Mutational analysis of a minibinder against an Sm-like protein

The target is an Sm-like domain containing protein, possibly represented here by a single domain. The binder is a helical miniprotein of 94 residues.

Target sequence: MATNLKLIRLISGEELMSEVTAETDTVISIKNPVRVVLMPNKVDPKTPTVGFAPWVEFSEEKDFTIHKAHVIVTMKPVQEFINQYNSMFGGIVSVPTTKLIIPGM

Starting binder: DRELFEDALRFYRRIQERYEEGKSFEEAMIDSLKELKDELGISDRAYKLLKKYFKKTANIYLFNYNMFKDREDDEDVAEFFVEEFLRVFKKLFQ

Folding the sequences together gives this model.
Amino acid sequence: MATNLKLIRLISGEELMSEVTAETDTVISIKNPVRVVLMPNKVDPKTPTVGFAPWVEFSEEKDFTIHKAHVIVTMKPVQEFINQYNSMFGGIVSVPTTKLIIPGM
Amino acid sequence: DRELFEDALRFYRRIQERYEEGKSFEEAMIDSLKELKDELGISDRAYKLLKKYFKKTANIYLFNYNMFKDREDDEDVAEFFVEEFLRVFKKLFQ
Repeated sequence: MATNLKLIRLISGEELMSEVTAETDTVISIKNPVRVVLMPNKVDPKTPTVGFAPWVEFSEEKDFTIHKAHVIVTMKPVQEFINQYNSMFGGIVSVPTTKLIIPGM
Repeated sequence: DRELFEDALRFYRRIQERYEEGKSFEEAMIDSLKELKDELGISDRAYKLLKKYFKKTANIYLFNYNMFKDREDDEDVAEFFVEEFLRVFKKLFQ
């Protein structure tokens, strides 16, 4: 089954990127969520870089269920974010010495 | 607080060194965490929790490392790692 990736904005203000594995009227089930965060770009402060951070620190679980009452919106990620997420969870690691160009925001 | 920031930065630099010497990022993180444990006297319980955390999250930190390390220099990535690590680390003592 193809990965069903979504951006999920929570009432906490956090924005997650995650695979959605199931959805009911009241809950959304997710796998491998990460927080979407902005990193400063000291060289060009007008174009902050998007990075990722862990969401749940002290659980070995990778699957979670969120009550929809705590979800503001779910959104389809742009393809660039899909590619970045799949790089993290797809099992293939980019060559460390490869220069990577991060699109401006 | 300044000393802890400097300790966390050294921790990050040791991860970086080990990874560039050929270890996986996960191995680099765990080996460097053992050094940090000894340097700071981190309890066995906190060490086990941090170890599990890094085993679960190494791929995320590796991604950030690879995507951003060459853009300006690696200071932005290092500061991001240290801030995120200290956020997690402080939860073990709060």

The site spans target strands around Arg35 and Phe52, loops around Lys42 and Glu57, and a helix bearing Met88. The binder meets it mainly through its third and fourth helices. Nothing here is measured in the laboratory: the structures are predicted, and each effect is judged by a computed score. Every mutant is made from the current lead, initially the starting binder, and compared with it. Mutated residues are always the binder's, and their contact partners the target's.

1. Y19F+K52R+K56R+E84P alters three helices. Tyr19 has no stable target contact, Lys52 forms a salt bridge with Glu60, and Lys56 hydrogen-bonds to the backbone of Val56, Ser59 and Glu61. Glu84 pairs with Arg35 and rests on Ala53. The combination is predicted to diminish binding, and the mutant cannot be placed reliably on the target. Proline is a plausible culprit, since it removes a salt bridge and may distort helix 4, but no mutation is isolated.

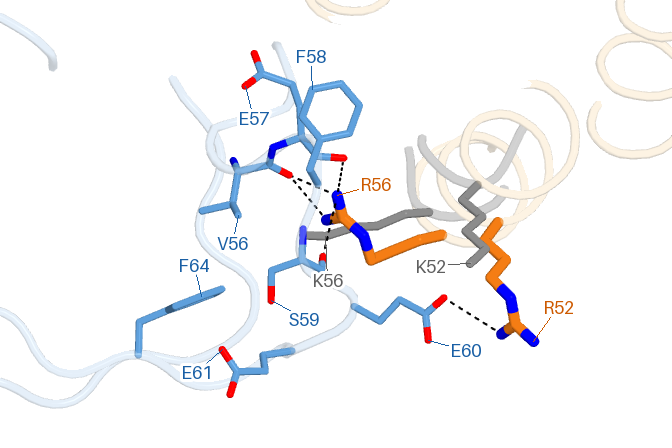
K56R and K52R beside target residues Val56 to Glu61, with old side chains in gray, new ones in orange and the target in blue. Each close-up shows one of several predicted models, with close polar atoms joined by dashes; the text follows the consensus of the predictions, so the two can differ.

2. K69H replaces a helix 3 lysine that makes no lasting contact. It is predicted to be neutral. Histidine finds no partner either, and small packing shifts elsewhere have no net effect.

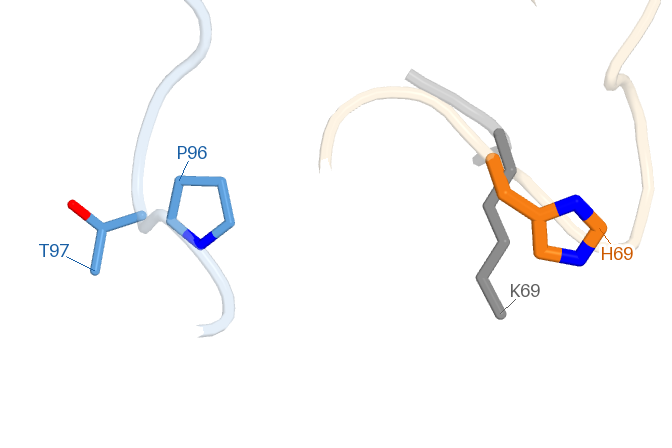
K69H near target Pro96 and Thr97.

3. K56R alone revisits the helix 3 lysine that bonds to the backbone of the target's Val56, Ser59 and Glu61. The mutant is superior by the score and becomes the current lead. Arginine bonds to the backbone of Val56, Glu57 and Ser59 and lies against Ser59 and Glu60. Its broad guanidinium group, with several hydrogen-bond donors, probably suits this acidic loop. The first mutant's loss therefore likely arose from its other mutations.

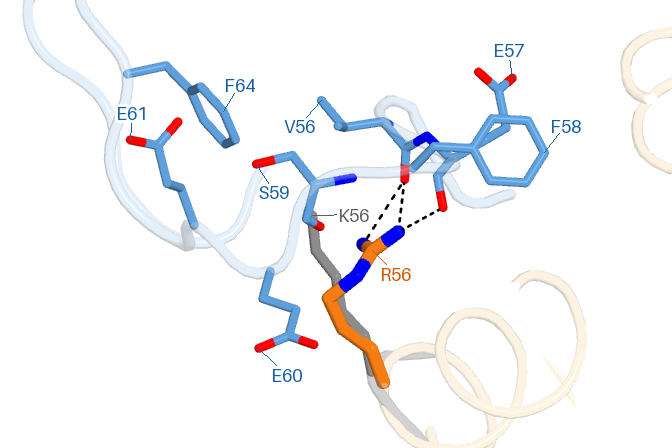
K56R with target Val56, Glu57, Ser59 and Glu60.

4. N64S shortens a helix 3 residue that hydrogen-bonds to the backbone of target Phe52. The mutation is predicted to boost binding and is carried forward. Serine keeps the bond, while binder Phe68 gains Gly51 and binder Glu72 gains Met39 and Thr49, although some packing is lost elsewhere. The smaller side chain may let the helix settle closer to the strand.

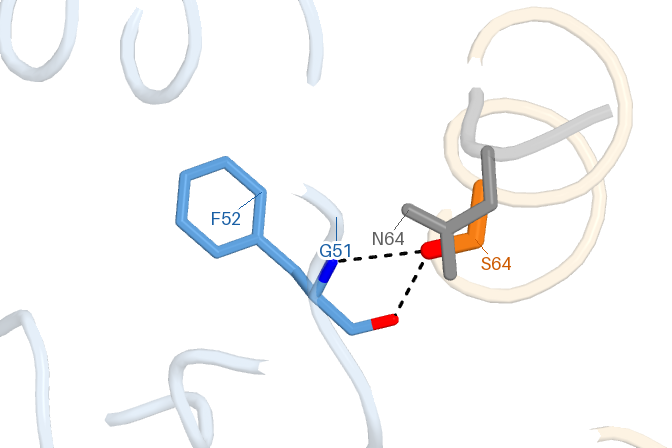
N64S with target Gly51 and Phe52.

5. E79M changes a helix 4 glutamate that has no persistent partner in the current lead. The score is essentially unchanged, and methionine also stays clear of the target.

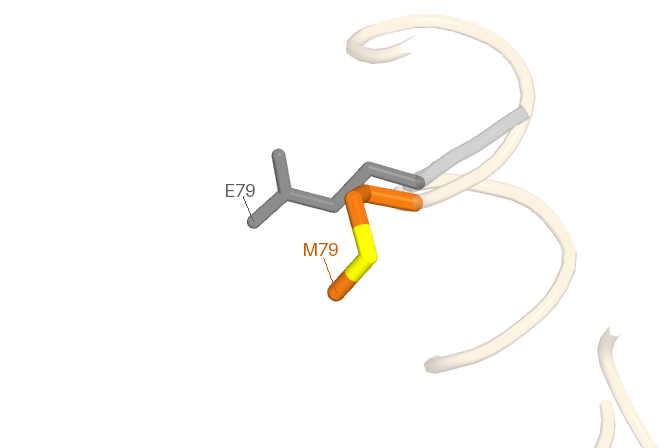
E79M, with no target residue close enough to draw.

6. E35D shortens a helix 2 glutamate outside the interface. The mutant performs comparably in silico, as expected when the charge is kept and neither residue engages the target.

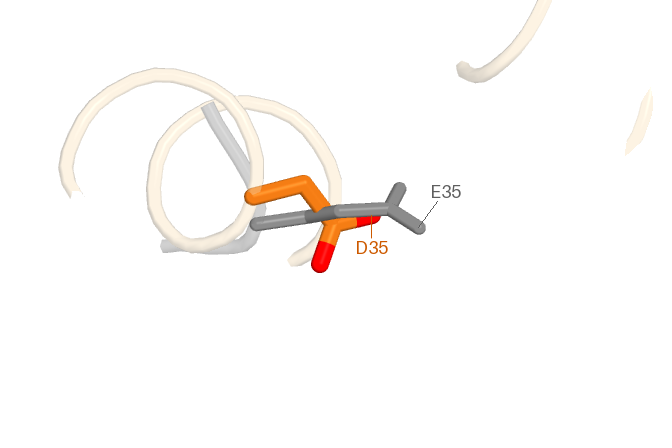
E35D, with no target residue in range.

7. R56H+L62E+N66E+V88R affects helices 3 and 4. Arg56 holds the backbone of the target's Val56, Glu57 and Ser59, Val88 rests on Phe58, and Leu62 and Asn66 have no regular partners. This mutant is a far poorer predicted binder. His56 bonds to Glu60 but gives up the backbone bonds, and the new glutamates engage nothing. Arg88 reaches the backbone of Pro54 and Trp55, yet brings positive charge near target Arg35, while binder Arg87 loses its salt bridge to Glu57. Lost bonds and repulsion could both contribute.

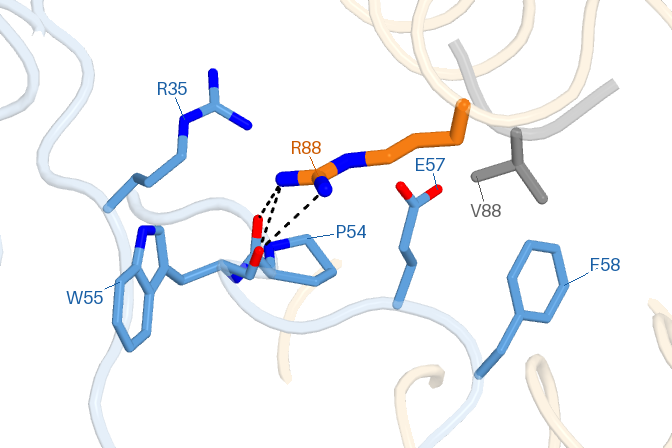
V88R among target Arg35, Pro54, Trp55, Glu57 and Phe58.

8. L62K puts a charge on helix 3, where leucine lacks a stable contact. The predicted effect is neutral. Lysine likewise remains unpaired, suggesting that this position contributes little to the interface.

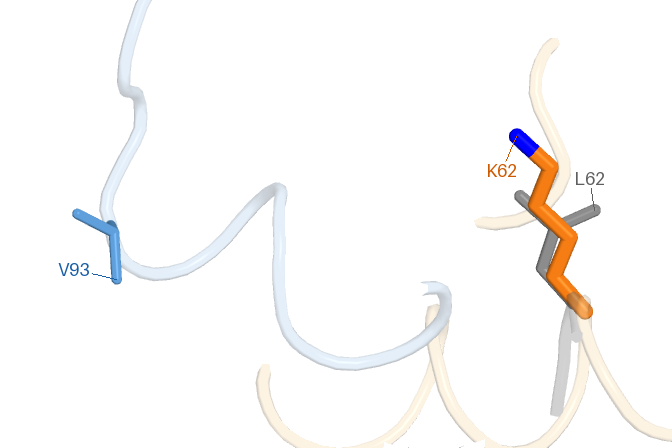
L62K near target Val93.

9. N66L makes a non-contacting helix 3 position hydrophobic. By the score, the mutant matches the current lead. Leucine only grazes target Val95, probably burying too little surface to matter.

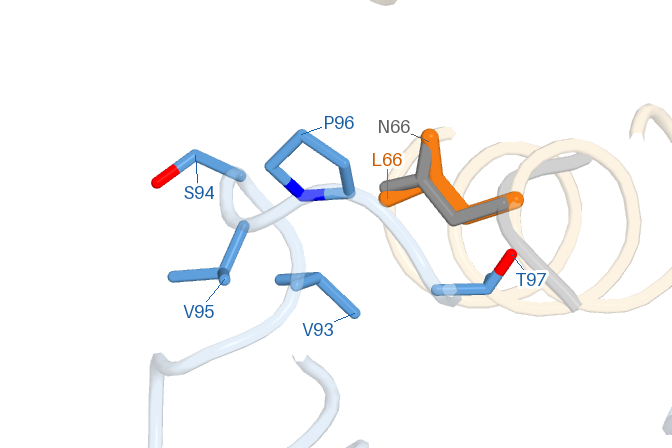
N66L beside target residues Val93 to Thr97.

10. F63V+R71A+D73N+D76G runs from helix 3 through the loop into helix 4. Phe63 lies against the target's Phe52, Gln84 and Met88, Arg71 rests on Thr49, and both aspartates pair with Lys42. The mutant outperforms the current lead in silico and replaces it. Val63 contacts Gln84, Ser87 and Met88, while binder Met67 gains Val50 and Phe52 and binder Ile60 regains Phe89. Asn73 hydrogen-bonds to Thr49 and the Pro40 backbone and leans on Asn41, whereas Ala71 and Gly76 merely brush the target. Reduced bulk may permit a closer fit that outweighs the aspartates' lost salt bridges, but the credit belongs to the set.

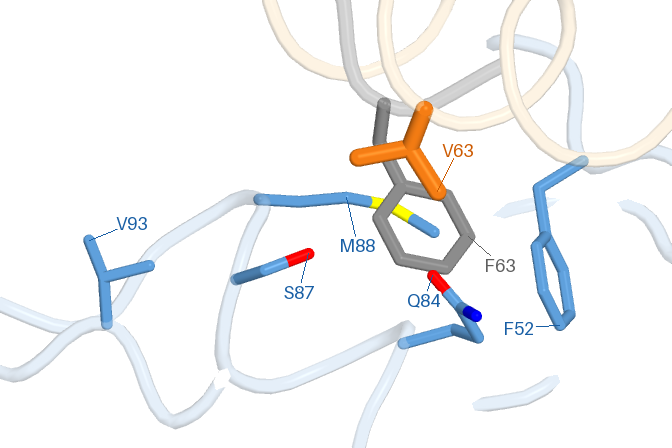
F63V with target Phe52, Gln84, Ser87 and Met88.

11. K90S removes a helix 4 charge that has no target partner. Predicted binding holds steady, and serine makes no contact either.

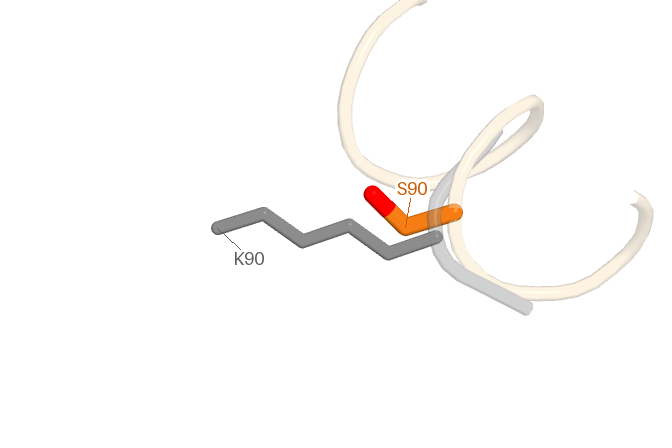
K90S, with no target residue near enough to show.

12. E79M returns in a new setting, since binder Glu79 now rests against target Met39. It is again predicted to be neutral. Methionine only skims Met39, so its hydrophobicity apparently goes unused.

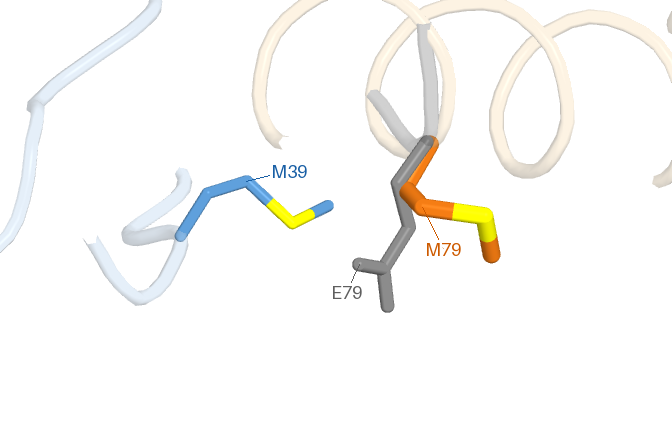
E79M beside target Met39.

13. D70G removes a non-contacting side chain near the end of helix 3. The score hardly moves. Glycine has no partner, and a new bond from binder Asn59 to the backbone of target Met88 brings no evident advantage.

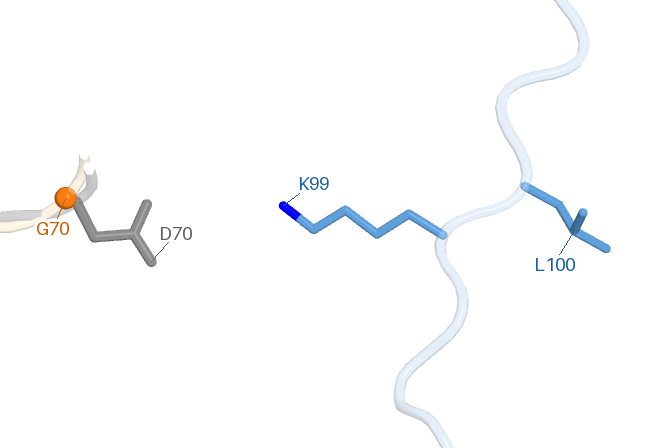
D70G near target Lys99 and Leu100.

14. A8G deletes a methyl group in helix 1, away from the interface. The mutant is an equivalent predicted binder. Glycine also misses the target, and any cost to helix stability is not apparent in the result.

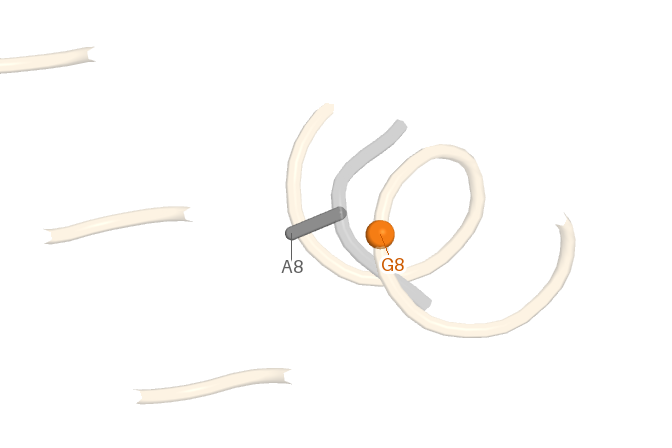
A8G, with no target residue in range.

15. S64P replaces the helix 3 serine that bonds to the backbone of target Phe52. The mutation is predicted to be strongly deleterious. Proline makes only glancing contact with Phe52, and the binder also loses the contacts of Val63 with Ser87, Met67 with Phe52, and Asn73 with the Pro40 backbone. Proline cannot donate a hydrogen bond and may bend the helix, which would explain why the damage spreads.

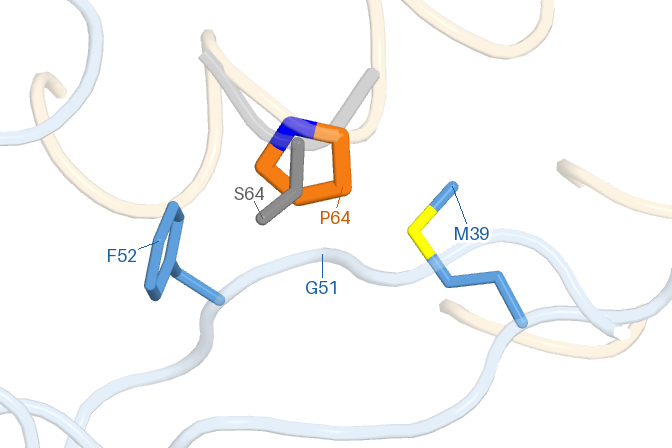
S64P with target Met39, Gly51 and Phe52.

16. S64T+A71R+N73D+G76E again involves the serine bonded to target Phe52. Ala71 lightly touches Asn41 and Thr49, Gly76 brushes Met39 and Pro40, and Asn73 engages Pro40, Asn41 and Thr49. The mutant is inferior by the score. Thr64 keeps the backbone bond and Arg71 grazes Thr49, but Asp73 retains none of the asparagine's contacts. Glu76 pairs with Lys42 while binder Glu75 loses that same partner. Aspartate lacks asparagine's amide donor, a plausible cause of the decline, although added bulk at the other positions may share the blame.

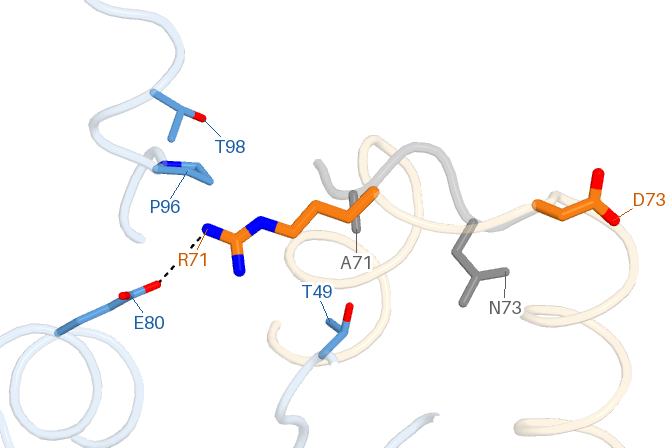
N73D and A71R with target Thr49, Glu80, Pro96 and Thr98, the old binder being laid onto the new pose.

17. E72G removes a loop side chain that just reaches target Val43. It is predicted to be neutral. Glycine makes no contact, suggesting that this marginal one is dispensable.

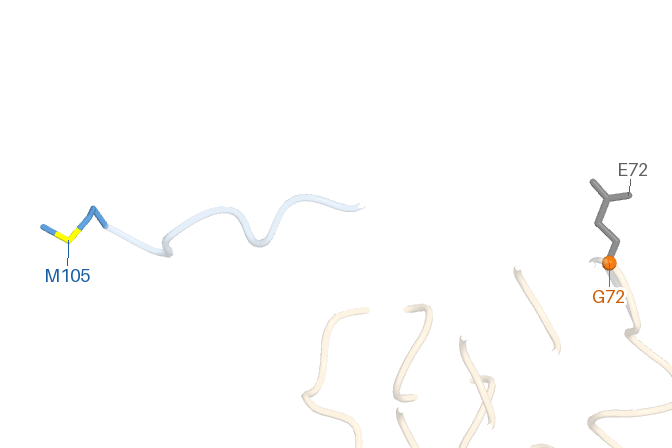
E72G near target Met105.

18. F80Y adds a hydroxyl to a helix 4 ring nestled against the target's Val37, Met39, Gly51, Phe52 and Ala53. The mutant is level with the current lead in silico. Tyrosine keeps most of this packing and bonds to the Phe52 backbone. The cost of burying a polar group may offset the new bond.

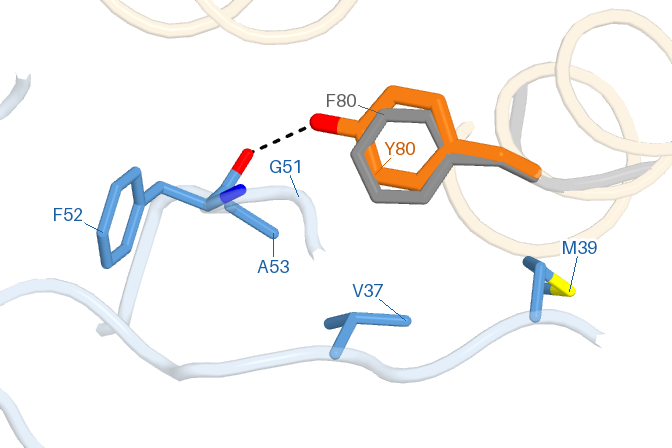
F80Y with target Val37, Met39, Gly51, Phe52 and Ala53.

19. V88L enlarges a helix 4 residue in slight contact with target Glu57 and Phe58. Predicted binding is about the same. Leucine meets both more fully, but binder Arg87 and Lys91 lose packing against Arg35 and Glu57, respectively, which may cancel the gain.

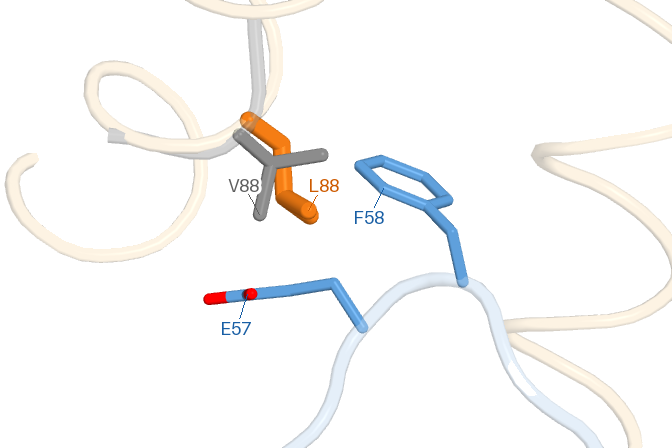
V88L with target Glu57 and Phe58.

The best design overall is mutant 10, which carries K56R+F63V+N64S+R71A+D73N+D76G. It is a far better predicted binder than the starting design, and its interface is modelled with confidence.

Final binder: DRELFEDALRFYRRIQERYEEGKSFEEAMIDSLKELKDELGISDRAYKLLKKYFKRTANIYLVSYNMFKDAENDEGVAEFFVEEFLRVFKKLFQ

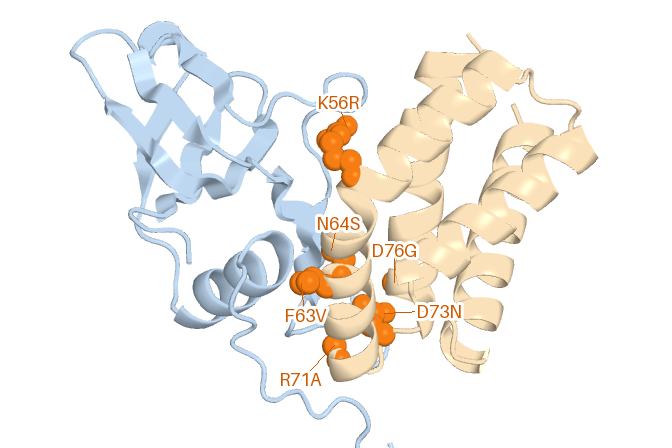
The final complex, with the target in pale blue, the binder in pale orange and side chains that differ from the start as orange spheres.

Against this target, the predictions favor a hydrophobic center flanked by polar anchors. Binder Ile60, Val63 and Met67 cover the patch around target Phe52 and Met88, while an aromatic ring at binder position 80, phenylalanine or tyrosine, covers Val37 and Met39. Binder Tyr53 and Tyr61 lie on target Pro54, and binder Leu92 on Phe58, though these contacts remain untested.

The best-supported preferences are arginine at binder position 56, bonding to the backbone of the target's acidic loop, and a small hydrogen-bond donor, serine, at 64, facing the Phe52 backbone. Asparagine at 73 and smaller residues at 63, 71 and 76 are favored as a group. In the model, binder Glu75 and Glu84 answer target Lys42 and Arg35, while binder Arg87 and Lys91 pair with Glu57.

The predictions argue clearly against proline at binder position 64. They argue more tentatively, from combined mutations only, against proline at 84, histidine at 56, aspartate in place of Asn73, and arginine at 88 near target Arg35. Single mutations at positions with little or no target contact offer no predicted gain.